# Mutating a minibinder against 6-carboxy-5,6,7,8-tetrahydropterin synthase

The target is bacterial 6-carboxy-5,6,7,8-tetrahydropterin synthase, and the binder is a helical miniprotein of 69 residues.

Target sequence: MYRIAKTFTFEAAHHLRDLPEEHKCARIHGHSYRVEITLESERLTATGFVDDFAELKPLGDYIGTSLDHRDLNQVLDDNPTSELLARHLADWFERHLAPDLNGRLIGVRVSETVNSWAEYLPASRREVTS

Starting binder: GLTPAQKAELRALMLEMQDLMREGKNEEASVMNNKVSDFLKENGASEEDWELWMRFVMHGVDFDINRYL

Predicted structure:
């Protein structure tokens, strides 16, 4: 089993719904987000990769055009917690990149700070032996 | 970068957004936040213009607009 990970960063604003008014997260505020995606494969490509990191560029382009310098409450349908942002990015990846890749998505981590993260592990994670 | 006229427009948008934040109208402020991001993108905002905007968002009603614009 081989594993690779790639990170992306962006800056965005959000506020969290369904919190008391006095809660700091109930007000609009910004973060420098870090996103880490993890892929695995039992088999490598002819070149010896899980996937070439360059093949992950479309995710970086999506982040840059749709999330960076945006208000996430206007991008996500759900409350824009780190957990739900991680799920949003995993869903995007499964729809737009996964069909073209050798590896499978194991998880997406989203960090709002250097000391913590939230991770979404897709329920459809599967072992592939093709 | 933004022209002086575009910076004056940015200042007016920042003031309106602070009023929404002071009133607790977070969904309206969220909509306005993306309108400002579109304005900056459409008008060729520099890295410094974007950094100013993100600093405004991070500080909210405590941001001193008159110091920077």
């Amino acid at each position: 089993m081989y594993r690779i990970a790639k990170t992306f960063t962006f800056e965005a604003a959000h506020h969290l719904r369904d919190l008391p008014e006095e809660h700091k997260c109930a007000r609009i505020h910004g973060h420098s987000y870090r996103v880490e995606i993890t892929l695995e494969s039992e088999r490598l490509t002819a070149t010896g990769f899980v996937d070439d990191f360059a093949e992950l560029k479309p995710l970086g382009d999506y982040i840059g055009t749709s999330l960076d310098h945006r208000d996430l409450n206007q991008v996500l349908d759900d409350n824009p917690t780190s957990e739900l942002l991680a799920r949003h990015l995993a869903d995007w990846f499964e729809r737009h990149l996964a069909p073209d890749l050798n590896g499978r998505l194991i998880g997406v981590r989203v960090s709002e700070t250097v000391n913590s993260w939230a991770e979404y592990l897709p329920a459809s994670r599967r072992e592939v032996t093709s | 970068g933004l022209t002086p006229a575009q910076k004056a427009e940015l200042r007016a948008l920042m003031l309106e957004m602070q009023d929404l934040m002071r009133e607790g109208k977070n969904e309206e402020a969220s909509v306005m936040n993306n309108k400002v991001s579109d304005f900056l993108k459409e008008n060729g905002a520099s890295e410094e213009d974007w950094e100013l905007w993100m600093r405004f968002v991070m500080h909210g009603v405590d941001f001193d607009i008159n110091r920077y614009l």

The site on the target combines strand residues Glu11 to Ala13 and His29 to Ser32, loops carrying His15, Arg17 and Ile28, and a polar loop from Asp68 to Asp71 that leads into a helix bearing Gln74. The binder's second helix runs from target His15 to that polar loop, while its third helix covers the strands and target His69. All structures and binding effects described here come from computation, not experiment.

1. N34E leaves predicted binding essentially unchanged. In the second helix, binder Asn34 hydrogen-bonds to the backbone of target Asp71 and rests against Asp71 and Gln74. Glutamate keeps that bond and adds a salt bridge to target Arg70, but binder Asn33 loses its own hydrogen bond to Asp71. Gain and loss may cancel, and the starting sequence remains the working design.

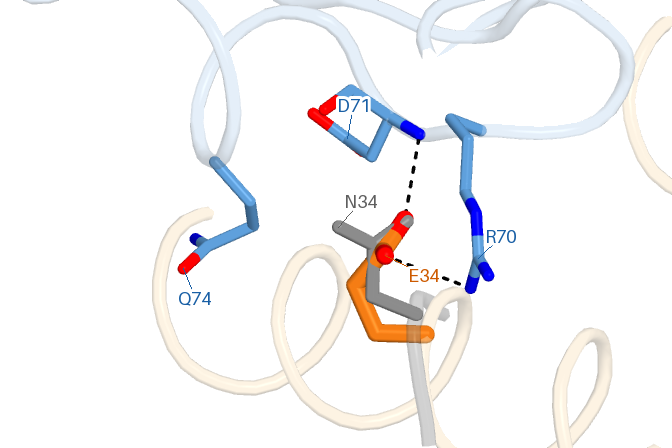
N34E beside target Arg70, Asp71 and Gln74, with the old side chain gray, the new one orange and target residues blue. The close-ups each come from a single predicted structure, whose polar contacts are dashed; some don't hold up in repeat predictions, and the text doesn't count them.

2. N34R is predicted to bind worse. The variant cannot be placed reliably on the target, so its contacts are unknown. A long, positive side chain may be a poor substitute for asparagine so near target Arg70.

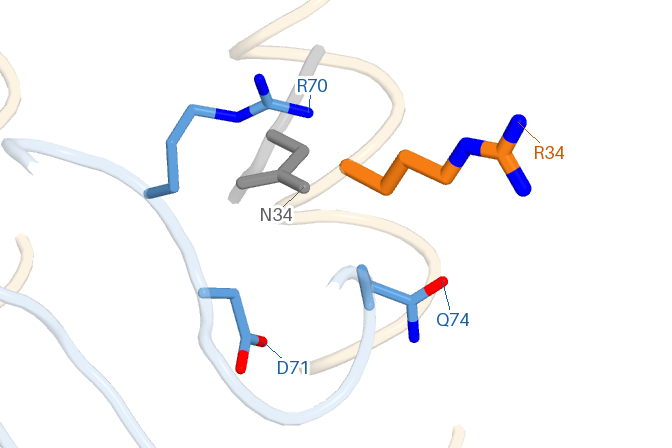
N34R with target Arg70, Asp71 and Gln74.

3. M54F, in the third helix, is predicted to stabilize the complex and joins the working design. Methionine lies against target Glu11, Ala12 and His69. Phenylalanine meets Glu11 and His31, while binder Trp53 now settles onto target Ala12, Ala13 and His69. The benefit probably comes from two neighboring aromatics covering the strands together.

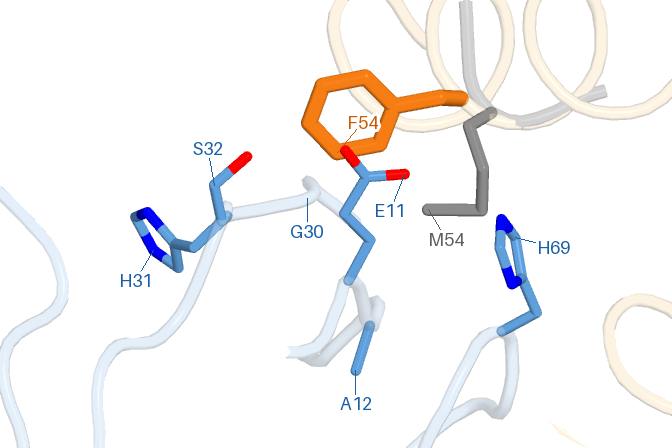
M54F among target Glu11, Ala12, Gly30, His31, Ser32 and His69.

4. For N34A, the predicted effect is strongly negative. No dependable binding mode emerges. Alanine lacks the amide that reaches the target's Asp71 backbone, and since glutamate makes that bond and is tolerated, polar reach seems useful here.

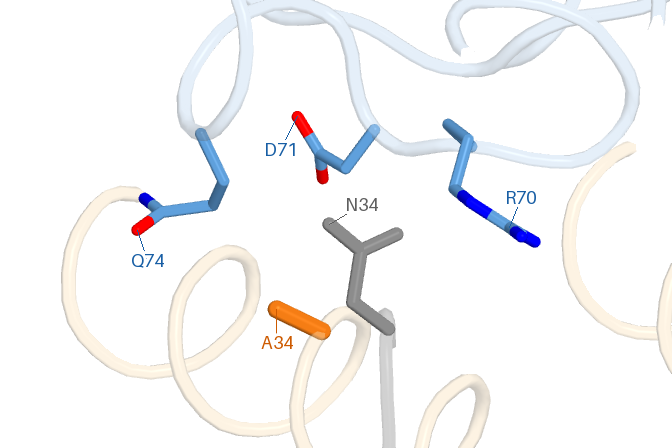
N34A near target Arg70, Asp71 and Gln74.

5. K41E is far inferior by the score. Binder Lys41, in the second helix, sits close to the like charge of target Arg70, so an acid would seem a natural partner. Yet the model no longer settles on a clear complex, and simple charge pairing does not explain why.

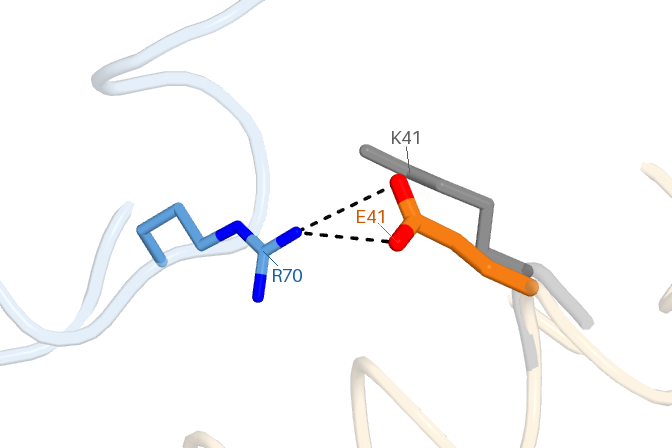
K41E opposite target Arg70.

6. N34Y is predicted to destabilize the complex severely. The binder's placement becomes uncertain, perhaps because the ring is too bulky for the spot asparagine occupies against target Asp71. The working design keeps Asn34.

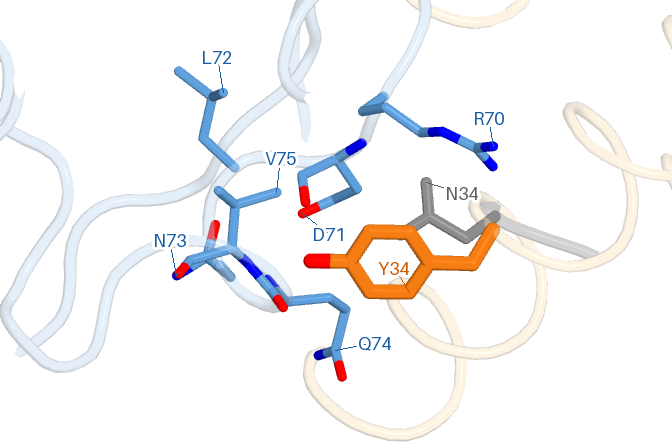
N34Y laid onto the earlier design's pose, with target residues Arg70 through Val75.

7. S37L is predicted to bind better and is carried forward. In the second helix, serine hydrogen-bonds to the backbone of target His69, whereas leucine lies against both His69 and Arg70. Binder Val57 also gains contact with target Gly30, although binder Ser30 stops packing against target Gln74 and binder Asn34 lets go of target Asp71. The added nonpolar contact apparently outweighs these losses, so the Asn34 hydrogen bond is not indispensable.

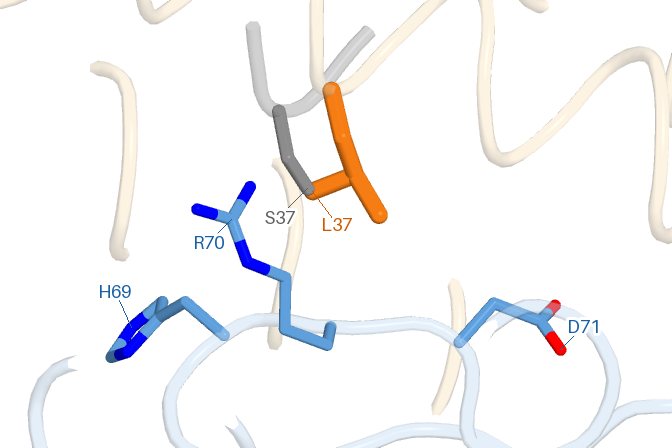
S37L alongside target His69, Arg70 and Asp71.

8. M58Q has a large negative predicted effect. Binder Met58, in the third helix, covers target Gly30. Glutamine only grazes it, and binder Val57 loses its Gly30 contact too. Glycine leaves the strand backbone exposed, and methionine probably lies on that flat surface more readily than a well-hydrated amide does.

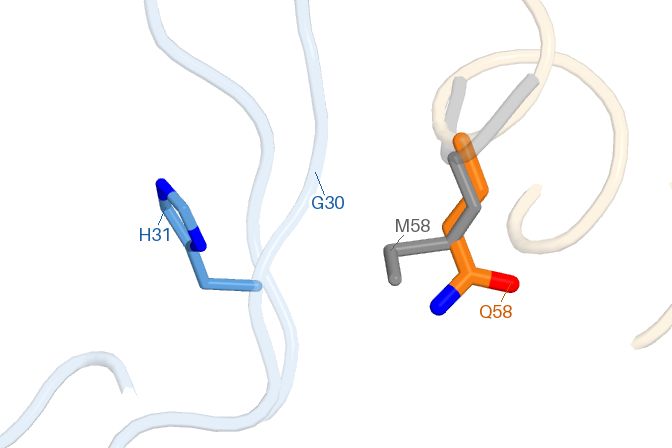
M58Q over target Gly30 and His31.

9. With F54Q, the design is predicted to bind much worse. The phenyl ring at this stage spans target Glu11, Gly30 and His31, while glutamine keeps only Glu11, to which it hydrogen-bonds. Neither that bond nor a salt bridge gained between binder Asp38 and target Arg70 appears to repay the lost coverage.

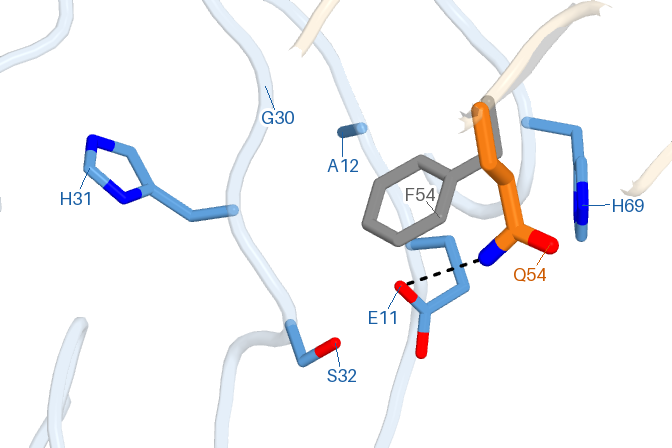
F54Q with target Glu11, Ala12, Gly30, His31, Ser32 and His69.

10. A29L is markedly inferior by the score. Binder Ala29, in the second helix, only brushes target Ile28, which might suggest room to grow. With leucine, however, there is no trustworthy docking, so the gap may be too tight for a larger side chain.

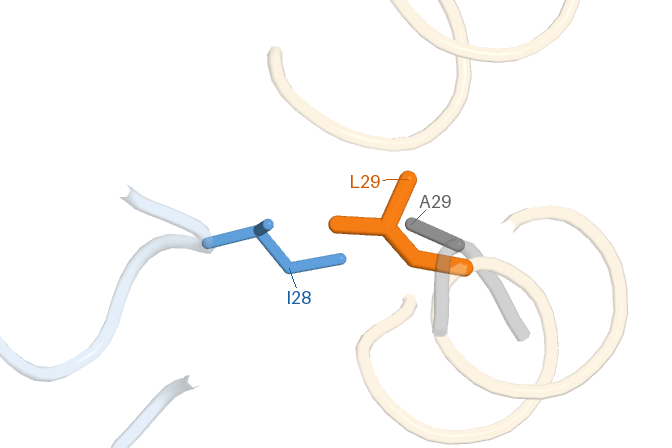
A29L superimposed on the earlier design's pose, next to target Ile28.

11. F54K is predicted to destabilize the complex greatly. Lysine lies against target Glu11 without forming a salt bridge and gives up the ring's contacts with Gly30 and His31. As with glutamine, uncovering that strand is the likely cost.

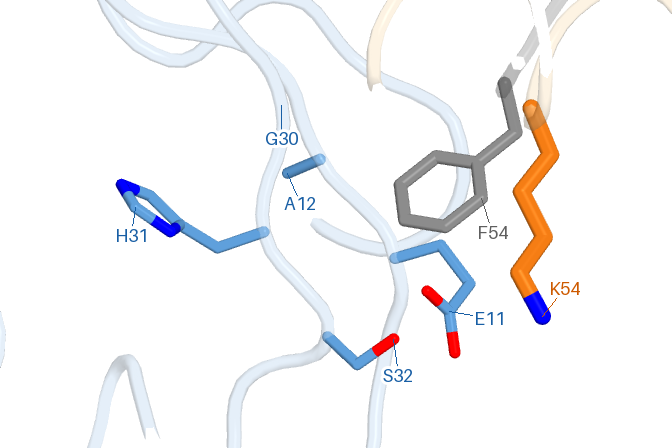
F54K facing target Glu11, Ala12, Gly30, His31 and Ser32.

12. The predicted effect of V31N is sharply negative. Binder Val31 makes only glancing contact with target Gln74, and the variant has no well-defined bound position. The contacts do not account for so large a loss, though asparagine could unsettle the binder's second helix.

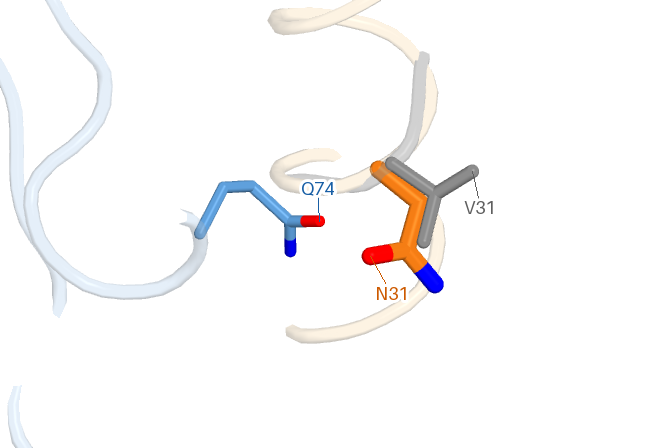
V31N overlaid on the earlier design's pose, beside target Gln74.

13. F54Y is predicted to bind worse. Tyrosine stays against target Glu11 and adds a hydrogen bond to Ser32, but loses Gly30 and His31. Accommodating the hydroxyl may shift the ring. The penalty is milder than for glutamine or lysine, consistent with a preference for nonpolar surface here.

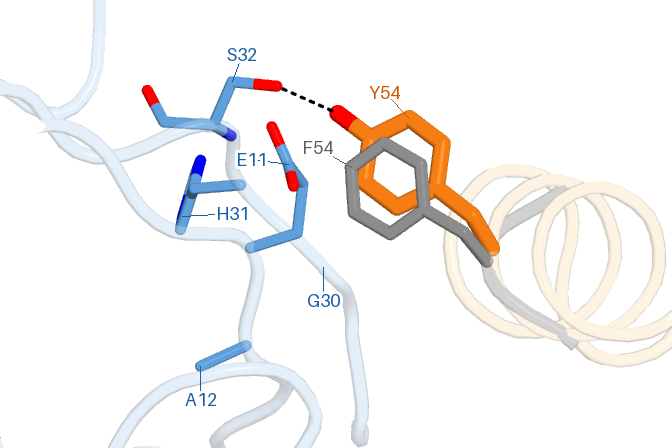
F54Y among target Glu11, Ala12, Gly30, His31 and Ser32.

14. K41R is superior by the score and enters the working design. Lysine merely sits near the positive charge of target Arg70. Arginine has the same charge, but it packs against Arg70 and hydrogen-bonds to the backbone of target His69, once the partner of binder Ser37. Its reach and flat guanidinium group plausibly gain more than the repulsion costs.

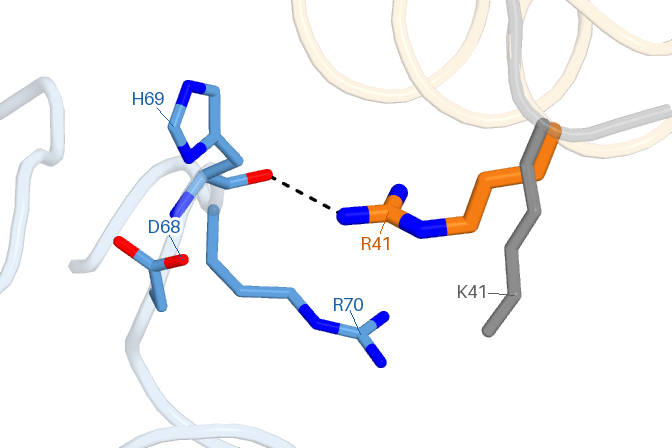
K41R with target Asp68, His69 and Arg70.

15. M58Q, now in the design carrying Arg41, is again predicted to bind far worse. Methionine's firm contact with target Gly30 dwindles to a marginal one. This time binder Val57 loses nothing, which points to position 58 itself as the source of the penalty.

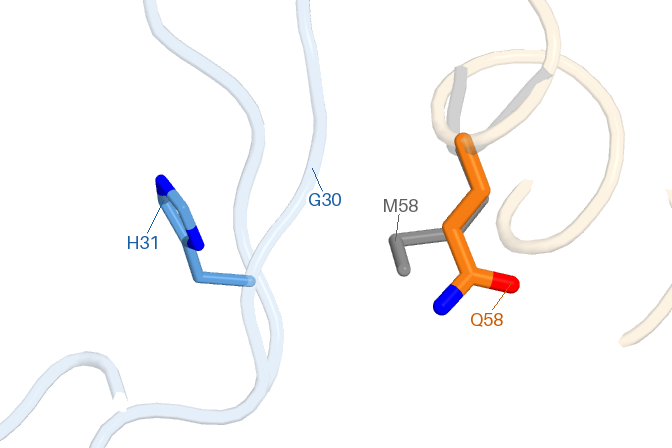
M58Q beside target Gly30 and His31.

16. A12E, in the binder's first helix, is about neutral by the score. Neither alanine nor glutamate makes a lasting contact with the target, which fits a position outside the interface. The mutation is not kept.

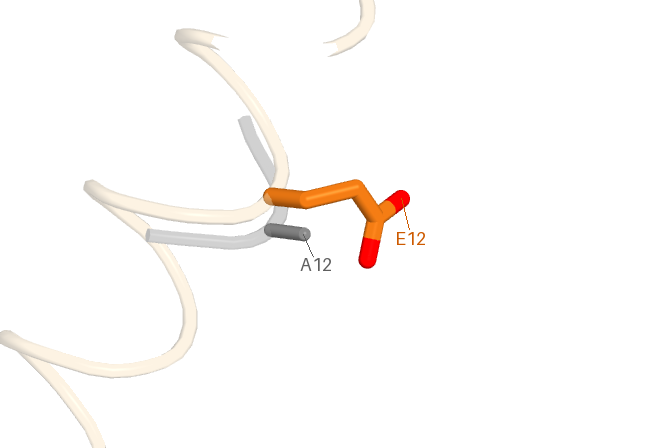
A12E on the binder, with no target residue near enough to draw.

17. W50L makes no appreciable difference to predicted binding. At this third-helix position, leucine rests on target His69 as tryptophan does, although binder Val57 slips off target Gly30. A smaller hydrophobic side chain seems sufficient, but the working design retains Trp50.

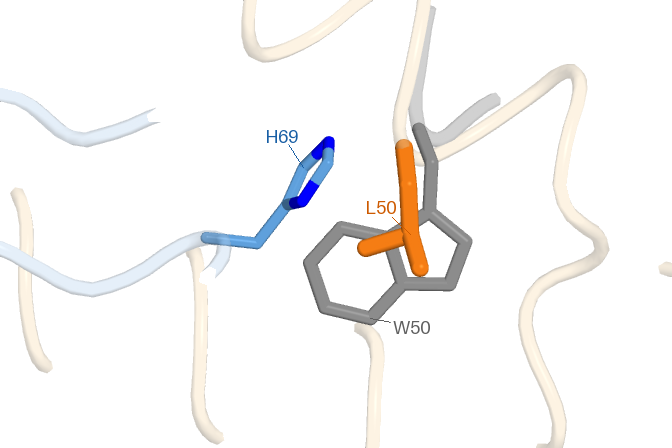
W50L against target His69.

The best design overall is design 14, carrying S37L/K41R/M54F, and it is predicted to bind far better than the start, with a confidently modelled interface.

Final binder: GLTPAQKAELRALMLEMQDLMREGKNEEASVMNNKVLDFLRENGASEEDWELWFRFVMHGVDFDINRYL

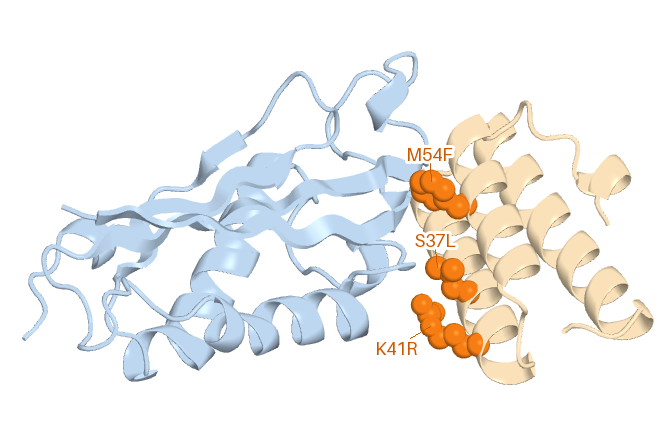
The final complex, with the target pale blue, the binder pale orange and the S37L/K41R/M54F side chains as orange spheres.

Over the target's strands, the predictions favor hydrophobic cover from the binder's third helix: Phe54 on target Glu11, Gly30 and His31, Trp53 and Val57 around target Ala13, and Met58 on target Gly30. Binder position 50 accepts either tryptophan or leucine against target His69. At the target's His69 and Arg70, they favor leucine at binder position 37 and arginine at 41, which together supply packing and a hydrogen bond to the backbone.

The rest of the modelled interface is largely polar and is not varied here, apart from position 34. Binder Asn26 and Glu27 engage target His15, with Glu27 also pairing with target Arg17, while binder Ser30 and Asn33 hydrogen-bond to target Asp71. Position 34 does best with a medium-sized polar residue, asparagine or, in the starting background, glutamate.

On the binder, the predictions disfavor polar replacements at 54 and 58, even those that add a hydrogen bond, as well as alanine, arginine or tyrosine at 34 and glutamate at 41. They also favor keeping Ala29 and Val31, however lightly those two touch the target.